Client: The target is the N-terminal part of YpqP, a capsular polysaccharide biosynthesis enzyme from Bacillus.

Target sequence: MPKQQAVELKPFFHDKTVLVTGGTGSIGSQIVKRLLLLTPKEVIVFSKDDSKQYVMKQKYADEKRLSFVLGDVRDYRRVNQVMKGVDIVFHAAALKQVPTCEDHPFEAIQTNLIGGQNVAEAALLQEVTHVINISTDKTVFLDMNDKTNKKKGLF

Starting antibody Fv, numbered sequentially along each chain: VH: QVQLVQSGAEVRKPGASVTVSCKTSGYTFTNYLIVWVRQAPGQGLEWMGVINPLTGYTYFAQKFKGRVTLTRDTSTSTVFMELSSLRSDDTAIYYCARDGGSAIQSLFGIRFGFWGQGTLVTVSS VL: DIVMTQSPLSLPVTPGEAASISCRSSQSLLFINPLNLLDWYLQKPGQSPQLLIYLASNRATGVPHRFSGSGSGTEFTLKISRVEAEDVGVYYCMQSLDDYTFGQGTKVEIK

The predicted pose of the binder on its target:
């Protein structure tokens, strides 16, 4: 076993307000669960399915750091409102599979494109420091203070 | 030279409680989660719970809720696992392990890279 | 609730031969492509478990190159290209997508 100096990791999420779009989906809910093991100030679930939010509220009834906002990422005004005071965004709403919604393939395209644009635009306006964009093919880490907008994989 | 050093073997009667300590060194104690995993004789590994040493926040496997308590002392960089209402099938080796830190990459990266030496807890009448 | 199933449960090997251990999960461990939240651990006789492979295919620091991990989704494989005497012990896969669940273990021993 080679000897390595342990890299001291700064608490990235400590005392941060973290927004998870699509937070009731399969990926988003696991992100929320993992975040709650850490030290965030608040985790906000933003999603459109009120039934899934109700189930998740019951699961986390004792969790004071978790809050829920109903909304759709295609609604810019709602996205902008929920981002007030947010430090970090996990954008996971674009991960919803819609092939089983055979009658509405256009909705999937709109959610991925318009939603991504709304999240990025609101994050700039609200001075969000980091956006982690979760897609079906890769994860992109964006430092909103990095003027180059260089993409980064998972850390 | 990350190290997790556990307290010594314990013998208890059914219905009692036991506390196992896990003293850490070689890293910043509050930057990493600590998990507890047990192994009954001749059996596999079973995760019990996790503690965030910075805040004291805990989360437990459903099987152990209500019987396991995790605490820590930041001044000594030590985590404590208490298992109550002991039964004979709680006889096992109990391990602490360091889980991922609070950085974004450790959220989805390396798990249980460092383990304690294990503590045998024997529950017998 | 994710169940991890290993096969075989016992694997006697001759030193110098290759070994292959399979791990199957009850649901996909592909979290975010290409990340599969699947680790492999070795517990040598009388020792604590040690990390071998993380995220399905990445060798942990200090792990010999004869160990390799592969697979995605629900099916994963640990291969040892040439088994050595020091490789005896019990190999466990573990999922970390939803809580932590270990497979039953595969005991590798010299025959």
């Amino acid at each position: 076993m080679p000897k390595q100096q342990a890299v001291e990791l700064k608490p990235f999420f400590h005392d941060k307000t973290v927004l998870v779009t699509g937070g009731t989906g399969s990926i988003g809910s696991q992100i929320v669960k993992r975040l709650l093991l850490l030290t965030p100030k608040e985790v906000i679930v933003f999603s459109k399915d009120d039934s899934k939010q109700y189930v998740m509220k019951q699961k986390y009834a004792d969790e004071k750091r978790l809050s829920f906002v109903l909304g759709d990422v295609r609604d810019y005004r709602r996205v902008n409102q929920v981002m007030k005071g947010v430090d970090i965004v996990f954008h996971a709403a674009a991960l919803k599979q819609v092939p089983t919604c055979e009658d509405h393939p256009f909705e999937a395209i709109q959610t991925n494109l318009i939603g991504g644009q709304n999240v990025a635009e609101a994050a700039l306006l609200q001075e969000v420091t980091h956006v982690i964009n979760i897609s079906t093919d890769k994860t992109v880490f964006l430092d909103m203070n990095d003027k180059t907008n260089k993409k980064k994989g998972l850390f | 030279q990350v190290q997790l050093v556990q307290s010594g073997a314990e013998v208890r009667k059914p219905g009692a409680s036991v506390t196992v300590s896990c003293k850490t060194s070689g890293y910043t104690f509050t930057n990493y989660l600590i998990v507890w995993v047990r192994q009954a004789p001749g059996q596999g590994l079973e995760w019990m719970g996790v503690i965030n040493p910075l805040t004291g926040y805990t989360y437990f496997a459903q099987k152990f809720k209500g019987r396991v308590t995790l605490t820590r002392d930041t001044s000594t960089s030590t985590v404590f696992m208490e298992l109550s209402s002991l039964r004979s099938d709680d006889t096992a080796i109990y391990y602490c392990a360091r889980d991922g830190g609070s950085a974004i990459q450790s959220l989805f990266g390396i798990r249980f890279g460092f383990w304690g030496q294990g503590t045998l807890v024997t529950v017998s009448s | 609730d994710i169940v991890m199933t290993q096969s075989p449960l016992s694997l006697p090997v001759t030193p110098g031969e290759a070994a292959s251990i399979s791990c199957r999960s009850s649901q996909s461990l592909l979290f975010i492509n290409p990340l599969n939240l699947l680790d492999w651990y070795l517990q040598k006789p009388g020792q604590s478990p040690q990390l071998l492979i993380y995220l399905a295919s990445n060798r942990a620091t200090g792990v010999p190159h004869r160990f390799s991990g592969s697979g995605s989704g629900t099916e994963f494989t640990l291969k040892i290209s040439r088994v050595e005497a020091e490789d005896v012990g019990v190999y466990y896969c573990m999922q970390s997508l939803d809580d932590y669940t270990f497979g039953q273990g595969t005991k590798v021993e010299i025959k």

Consultant: All structures and effects on binding discussed here come from computer modelling, not from measurement.

Client: What happens with Y57Q, S102M and R111V together in VH?

Consultant: They bring a large predicted loss. Originally, Tyr57 rests on target Leu36 and Leu37, Ser102 meets target Pro11, and Arg111 sits near the similarly charged target Arg34. Valine would remove that repulsion, but the design has no reliable pose, and the three effects cannot be separated.

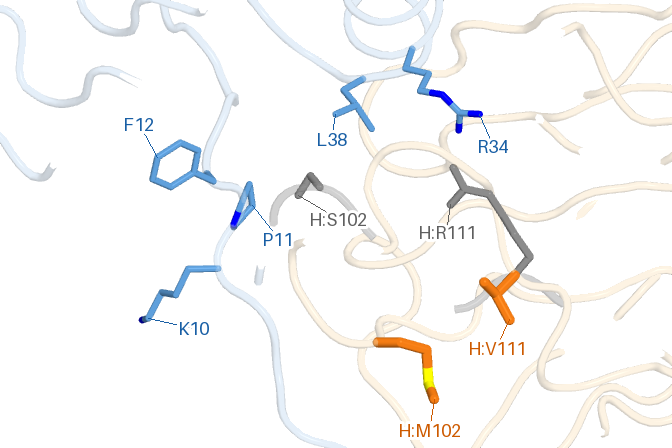
VH S102M and R111V, overlaid on the earlier pose near target Pro11 and Arg34, with old side chains gray, new ones orange and target residues blue. Here and below, any dashes link polar atoms that lie close in one sampled model; only those that persist from model to model count as bonds in the text.

Client: What about VH L33Y?

Consultant: It is computed to be strongly unfavorable. Leu33, in CDR-H1, nestles against target Leu37 and Leu38. With tyrosine the complex becomes uncertain, perhaps because a larger ring with a polar tip fits poorly against those leucines.

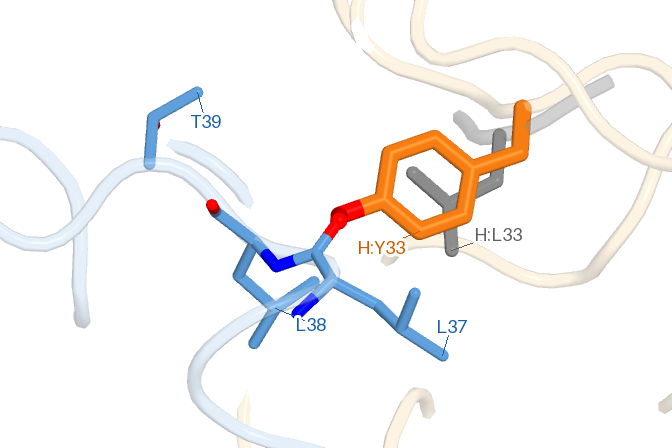
VH L33Y beside target Leu37, Leu38 and Thr39.

Client: And VH S102G with VL F31Q and D99E?

Consultant: That set is predicted to be harmful. It alters VH Ser102's contact with target Pro11, VL Phe31's packing on target Ile27 and Ile31, and VL Asp99's salt bridge to target Lys33. Glutamate keeps the charge while glutamine adds polarity, but no dependable pose emerges to show which matters.

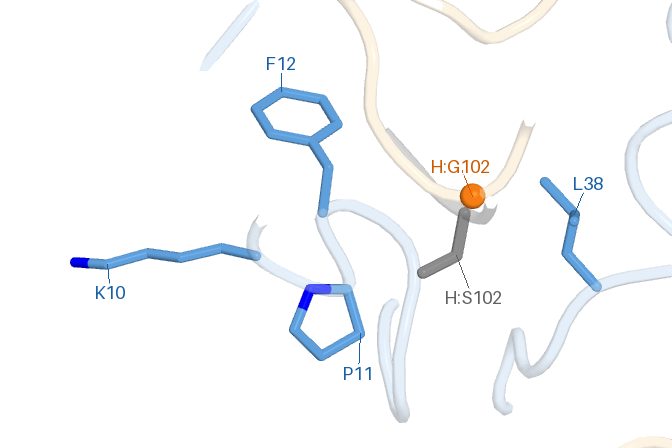
VH S102G near target Pro11, Phe12 and Leu38.

Client: How does VH S102T do alone?

Consultant: It is predicted to be harmless, with no real gain. This CDR-H3 residue trades contact with target Pro11 for contact with Leu38, plausibly an even exchange. The starting design remains the best design so far.

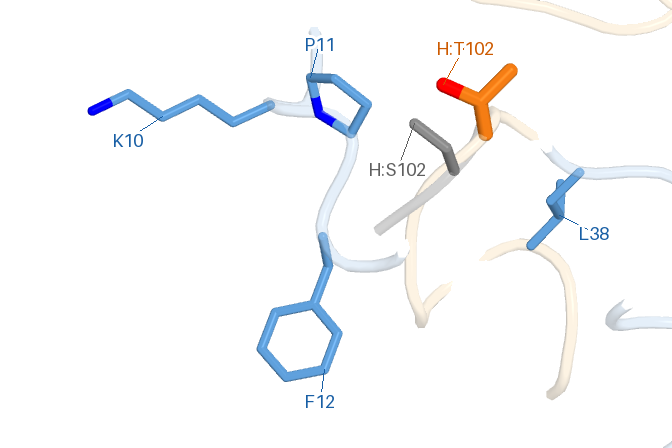
VH S102T among target Pro11, Phe12 and Leu38.

Client: What does VL F31D do?

Consultant: The predicted loss is large. Phe31, in CDR-L1, covers Ile27 and Ile31 on a target helix. The aspartate design cannot be placed with confidence, and burying a charge against these hydrocarbon side chains would probably be costly.

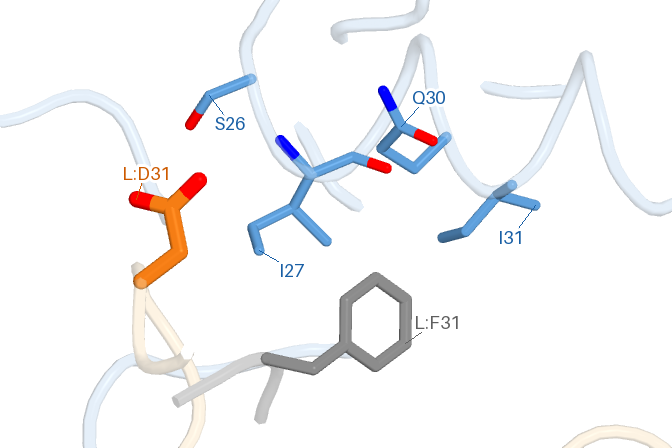
VL F31D, overlaid on the earlier pose beside target Ile27 and Ile31.

Client: And VH L107N?

Consultant: This is computed to be highly unfavorable. Leu107, in CDR-H3, lies against target Phe13 and Arg34, and its backbone hydrogen-bonds to that arginine. Asparagine is similar in size but polar, so lost hydrophobic packing may explain why no clear pose survives.

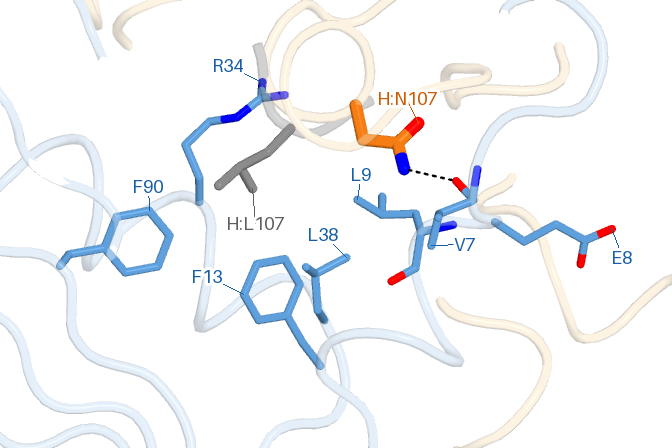
VH L107N near target Phe13, Arg34 and Phe90.

Client: Suppose VH Q105E and L107S are combined with VL L97I?

Consultant: Together they are predicted to be harmful. VH Gln105 has no consistent target contact, and VL Leu97 only grazes target Gln30 and Arg34. Serine again replaces the hydrophobic VH Leu107 with something polar, making it a suspect, but the pose is uncertain and the substitution is not isolated.

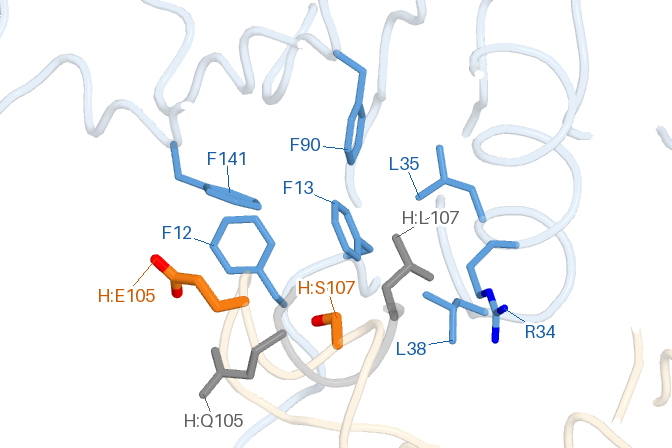
VH L107S and Q105E near target Phe13, Arg34 and Phe90.

Client: What about VH L33R and F108H with VL F31L?

Consultant: A large loss is predicted, with no trustworthy pose. Arginine brings charge to the contact with target Leu37 and Leu38. Histidine adds polarity where VH Phe108 meets target Ile31, Arg34 and Phe90. Either could hurt, so this says little about leucine at VL 31.

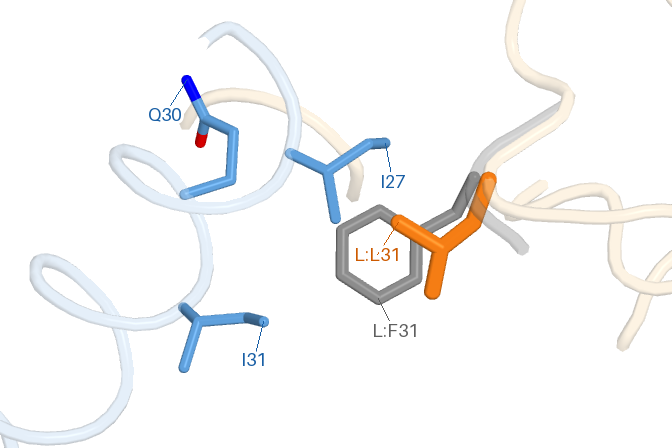
VL F31L, overlaid on the earlier pose near target Ile27, Gln30 and Ile31.

Client: How does VH Y57W fare?

Consultant: It is predicted to be very harmful. Tyr57, in CDR-H2, lies on target Leu36 and Leu37, and with tryptophan the placement becomes unreliable. Aromatic character is evidently not enough, and tyrosine's particular shape or hydroxyl may matter.

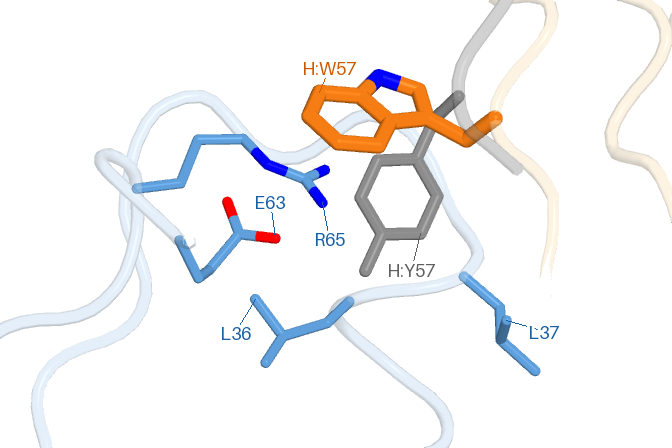
VH Y57W beside target Leu36, Leu37, Glu63 and Arg65.

Client: And VH Y32V?

Consultant: That is computed to be neutral. Tyr32, in CDR-H1, hydrogen-bonds to the backbone of target Val7, whereas valine makes no lasting contact. The bond seems dispensable, and tyrosine stays in the best design so far.

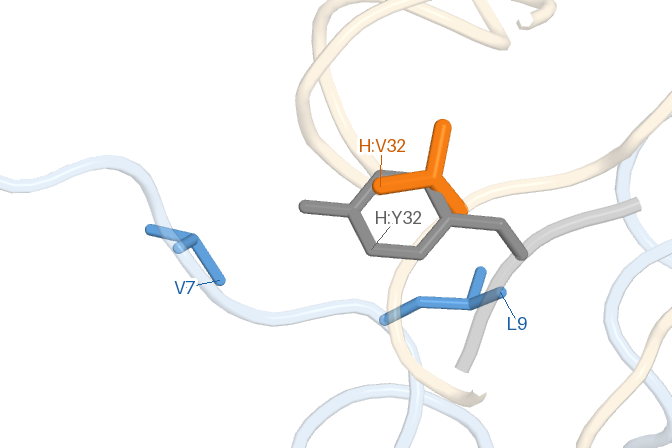
VH Y32V near target Val7 and Leu9.

Client: What comes of VH N52Y, Y57K and Q105A?

Consultant: The combination is computed to be strongly unfavorable. It removes Asn52's hydrogen bond to the backbone of target Leu37 and swaps the Tyr57 ring, which rests on that same leucine, for a charged chain. Disrupting this patch is a plausible cause, but without a settled pose no single substitution can be blamed.

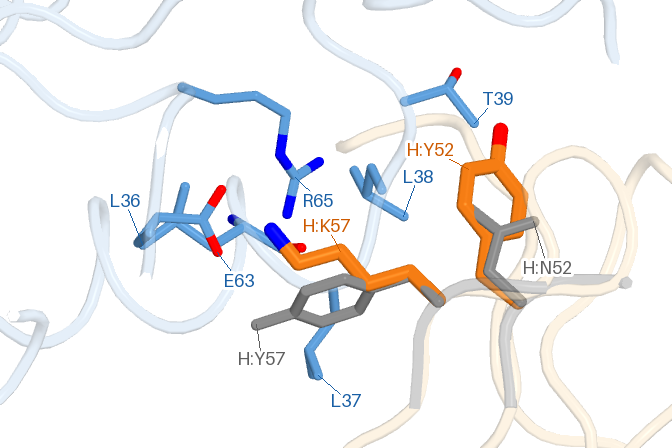
VH Y57K and N52Y, overlaid on the earlier pose near target Leu36, Leu37 and Thr39.

Client: What about VH S102T and Q105E with VL L97K?

Consultant: These give a large predicted gain, and all three carry forward into the best design so far. VH Thr102 now reaches both target Pro11 and Leu38, and forms a backbone-to-backbone hydrogen bond with Phe12. VL Lys97 lies against target Gln30, which leucine only grazed, while VH Glu105 just brushes target Leu9. Contact with target Thr39 also passes from VH Leu54 to Tyr57. Since S102T alone is neutral, the credit goes to the set.

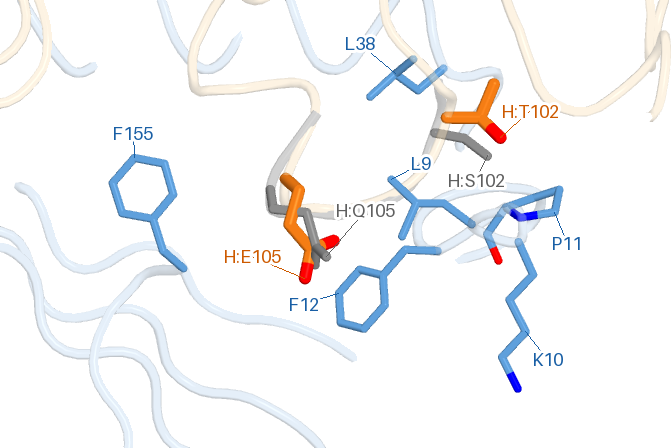
VH S102T and Q105E near target Leu9, Pro11, Phe12 and Leu38.

Client: What does adding VL S96W do to that design?

Consultant: It is predicted to be helpful, and it is kept. Ser96, in CDR-L3, has a backbone hydrogen bond to target Arg34. Tryptophan instead packs against that arginine, whose long, flat-ended side chain suits an aromatic ring. VH Phe108 also gains packing on target Gln30, Ile31 and Arg34. These gains apparently outweigh losing VH Thr28's backbone bond to target Glu8 and VH Tyr59's contacts with target Lys33.

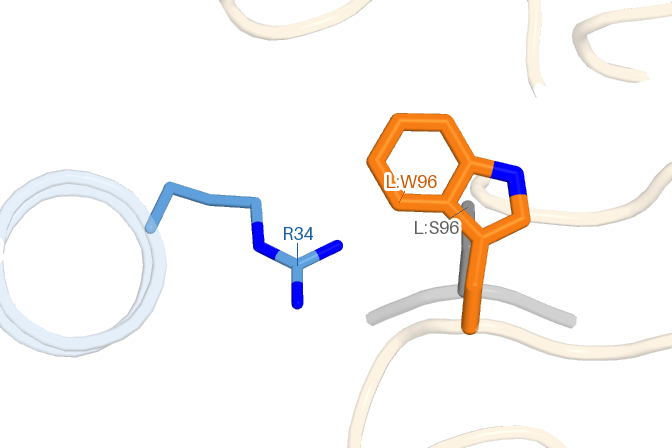
VL S96W beside target Arg34.

Client: And VL F31V on top of that?

Consultant: The change is computed to be favorable and joins the best design so far. Phe31 touches target Ile27, Gln30 and Ile31. Valine gives up Ile31 but adds a backbone hydrogen bond to target Ser26. VH Phe108 now reaches target Ile27, and VL Ile32 reaches target Ser135 and Thr136, although VL Lys97 loses its packing on target Gln30 and VL Asp99 its salt bridge. A smaller side chain that stays nonpolar, unlike aspartate, may let the loops settle closer.

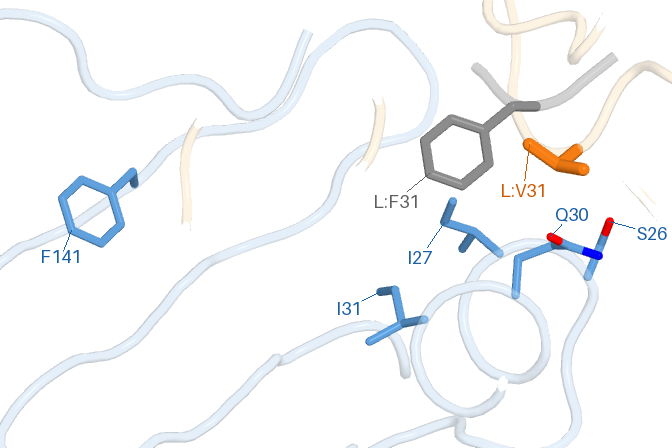
VL F31V near target Ser26, Ile27, Gln30 and Ile31.

Client: How about VL L37T?

Consultant: That brings a large predicted loss. VL Leu37, in CDR-L1, rests on target Gln30, which the shorter threonine hardly reaches. VH Phe108 and VL Trp96 both lose their packing on target Arg34, and VL Leu35 leaves target Phe155. New contacts, including a salt bridge from VL Asp98 to target Lys59, do not compensate. The leucine may support the packing around it.

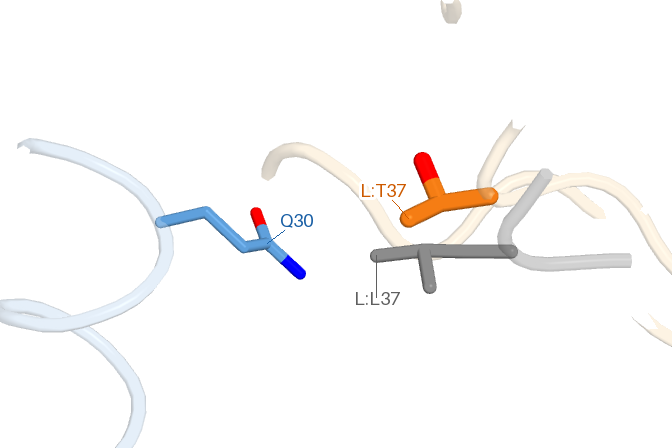
VL L37T beside target Gln30.

Client: What is the effect of VH L54D?

Consultant: It is predicted to be harmful. In the best design so far, Leu54 of CDR-H2 leans on target Pro11 and His14. Aspartate only skims the proline, suggesting that these rings are better served by a nonpolar surface than a short, charged side chain.

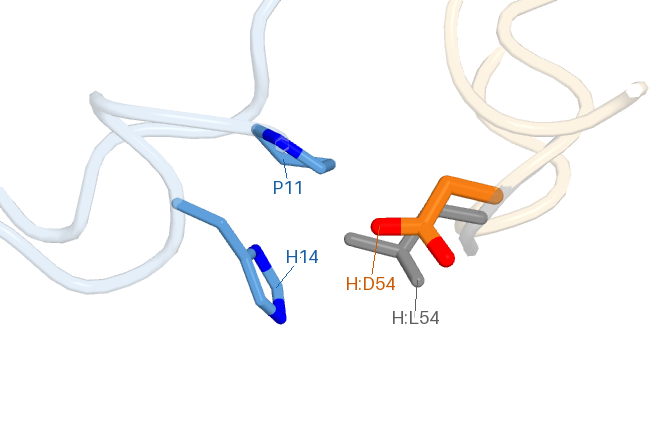
VH L54D near target Pro11 and His14.

Client: And VH T30N?

Consultant: No real change is predicted, so it is not adopted. Threonine and asparagine alike scarcely reach target Pro11 from CDR-H1. Elsewhere, VL Ile32 loses contact with target Ser135, with little apparent consequence.

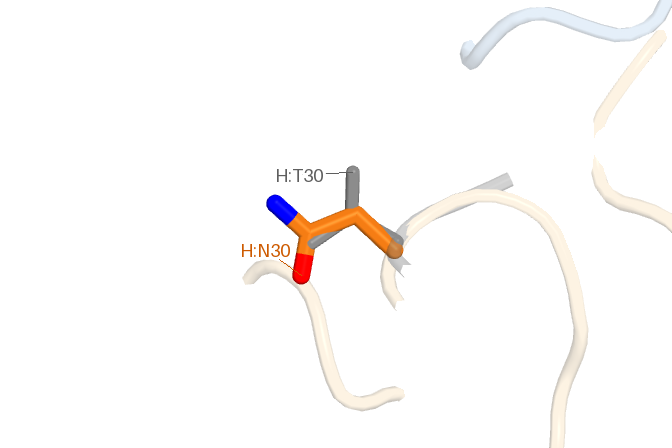
VH T30N, with no target residue close enough to be drawn.

Client: Which design is best overall?

Consultant: The one with VH S102T and Q105E plus VL F31V, S96W and L97K. It shows a large predicted gain over the start, and its interface is modelled with confidence.

Its sequence is: VH: QVQLVQSGAEVRKPGASVTVSCKTSGYTFTNYLIVWVRQAPGQGLEWMGVINPLTGYTYFAQKFKGRVTLTRDTSTSTVFMELSSLRSDDTAIYYCARDGGTAIESLFGIRFGFWGQGTLVTVSS VL: DIVMTQSPLSLPVTPGEAASISCRSSQSLLVINPLNLLDWYLQKPGQSPQLLIYLASNRATGVPHRFSGSGSGTEFTLKISRVEAEDVGVYYCMQWKDDYTFGQGTKVEIK

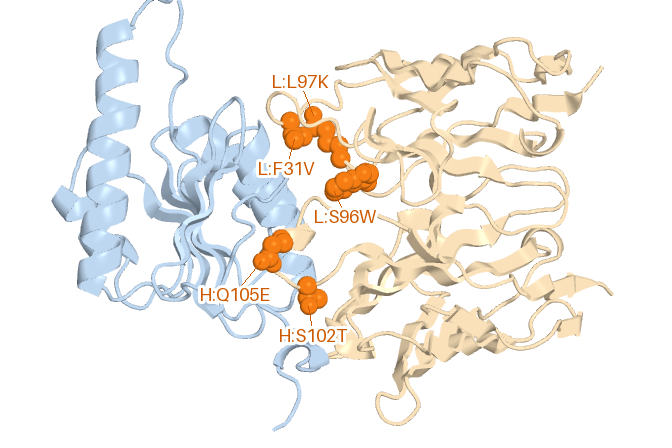
The whole final complex, with the target pale blue, the binder pale orange and side chains that differ from the start as orange spheres.

Client: So what does this target want from a binder?

Consultant: The predictions favor well-fitted, largely hydrophobic packing along the target helix from Ser26 to Leu38. That means a compact nonpolar valine at VL 31 against target Ile27, leucine at VL 37 against target Gln30, and tryptophan at VL 96 against target Arg34. VH Leu107 and Phe108 also enclose that arginine, while VH Leu33 and Tyr57 cover target Leu37.

On the target's neighboring loop, they favor leucine at VH 54 against Pro11, and threonine at VH 102 when accompanied by VH Glu105 and VL Lys97. Polar links remain from VH Asn52 to the backbone of target Leu37 and from VL Asp98 to target Lys33, though neither is tested alone. VH 30 and 32 each tolerate the substitution tried.

The predictions argue against charged or polar replacements at VL 31, VH 54 and VH 107, shortening VL Leu37 to threonine, and bulkier rings at VH 33 or 57.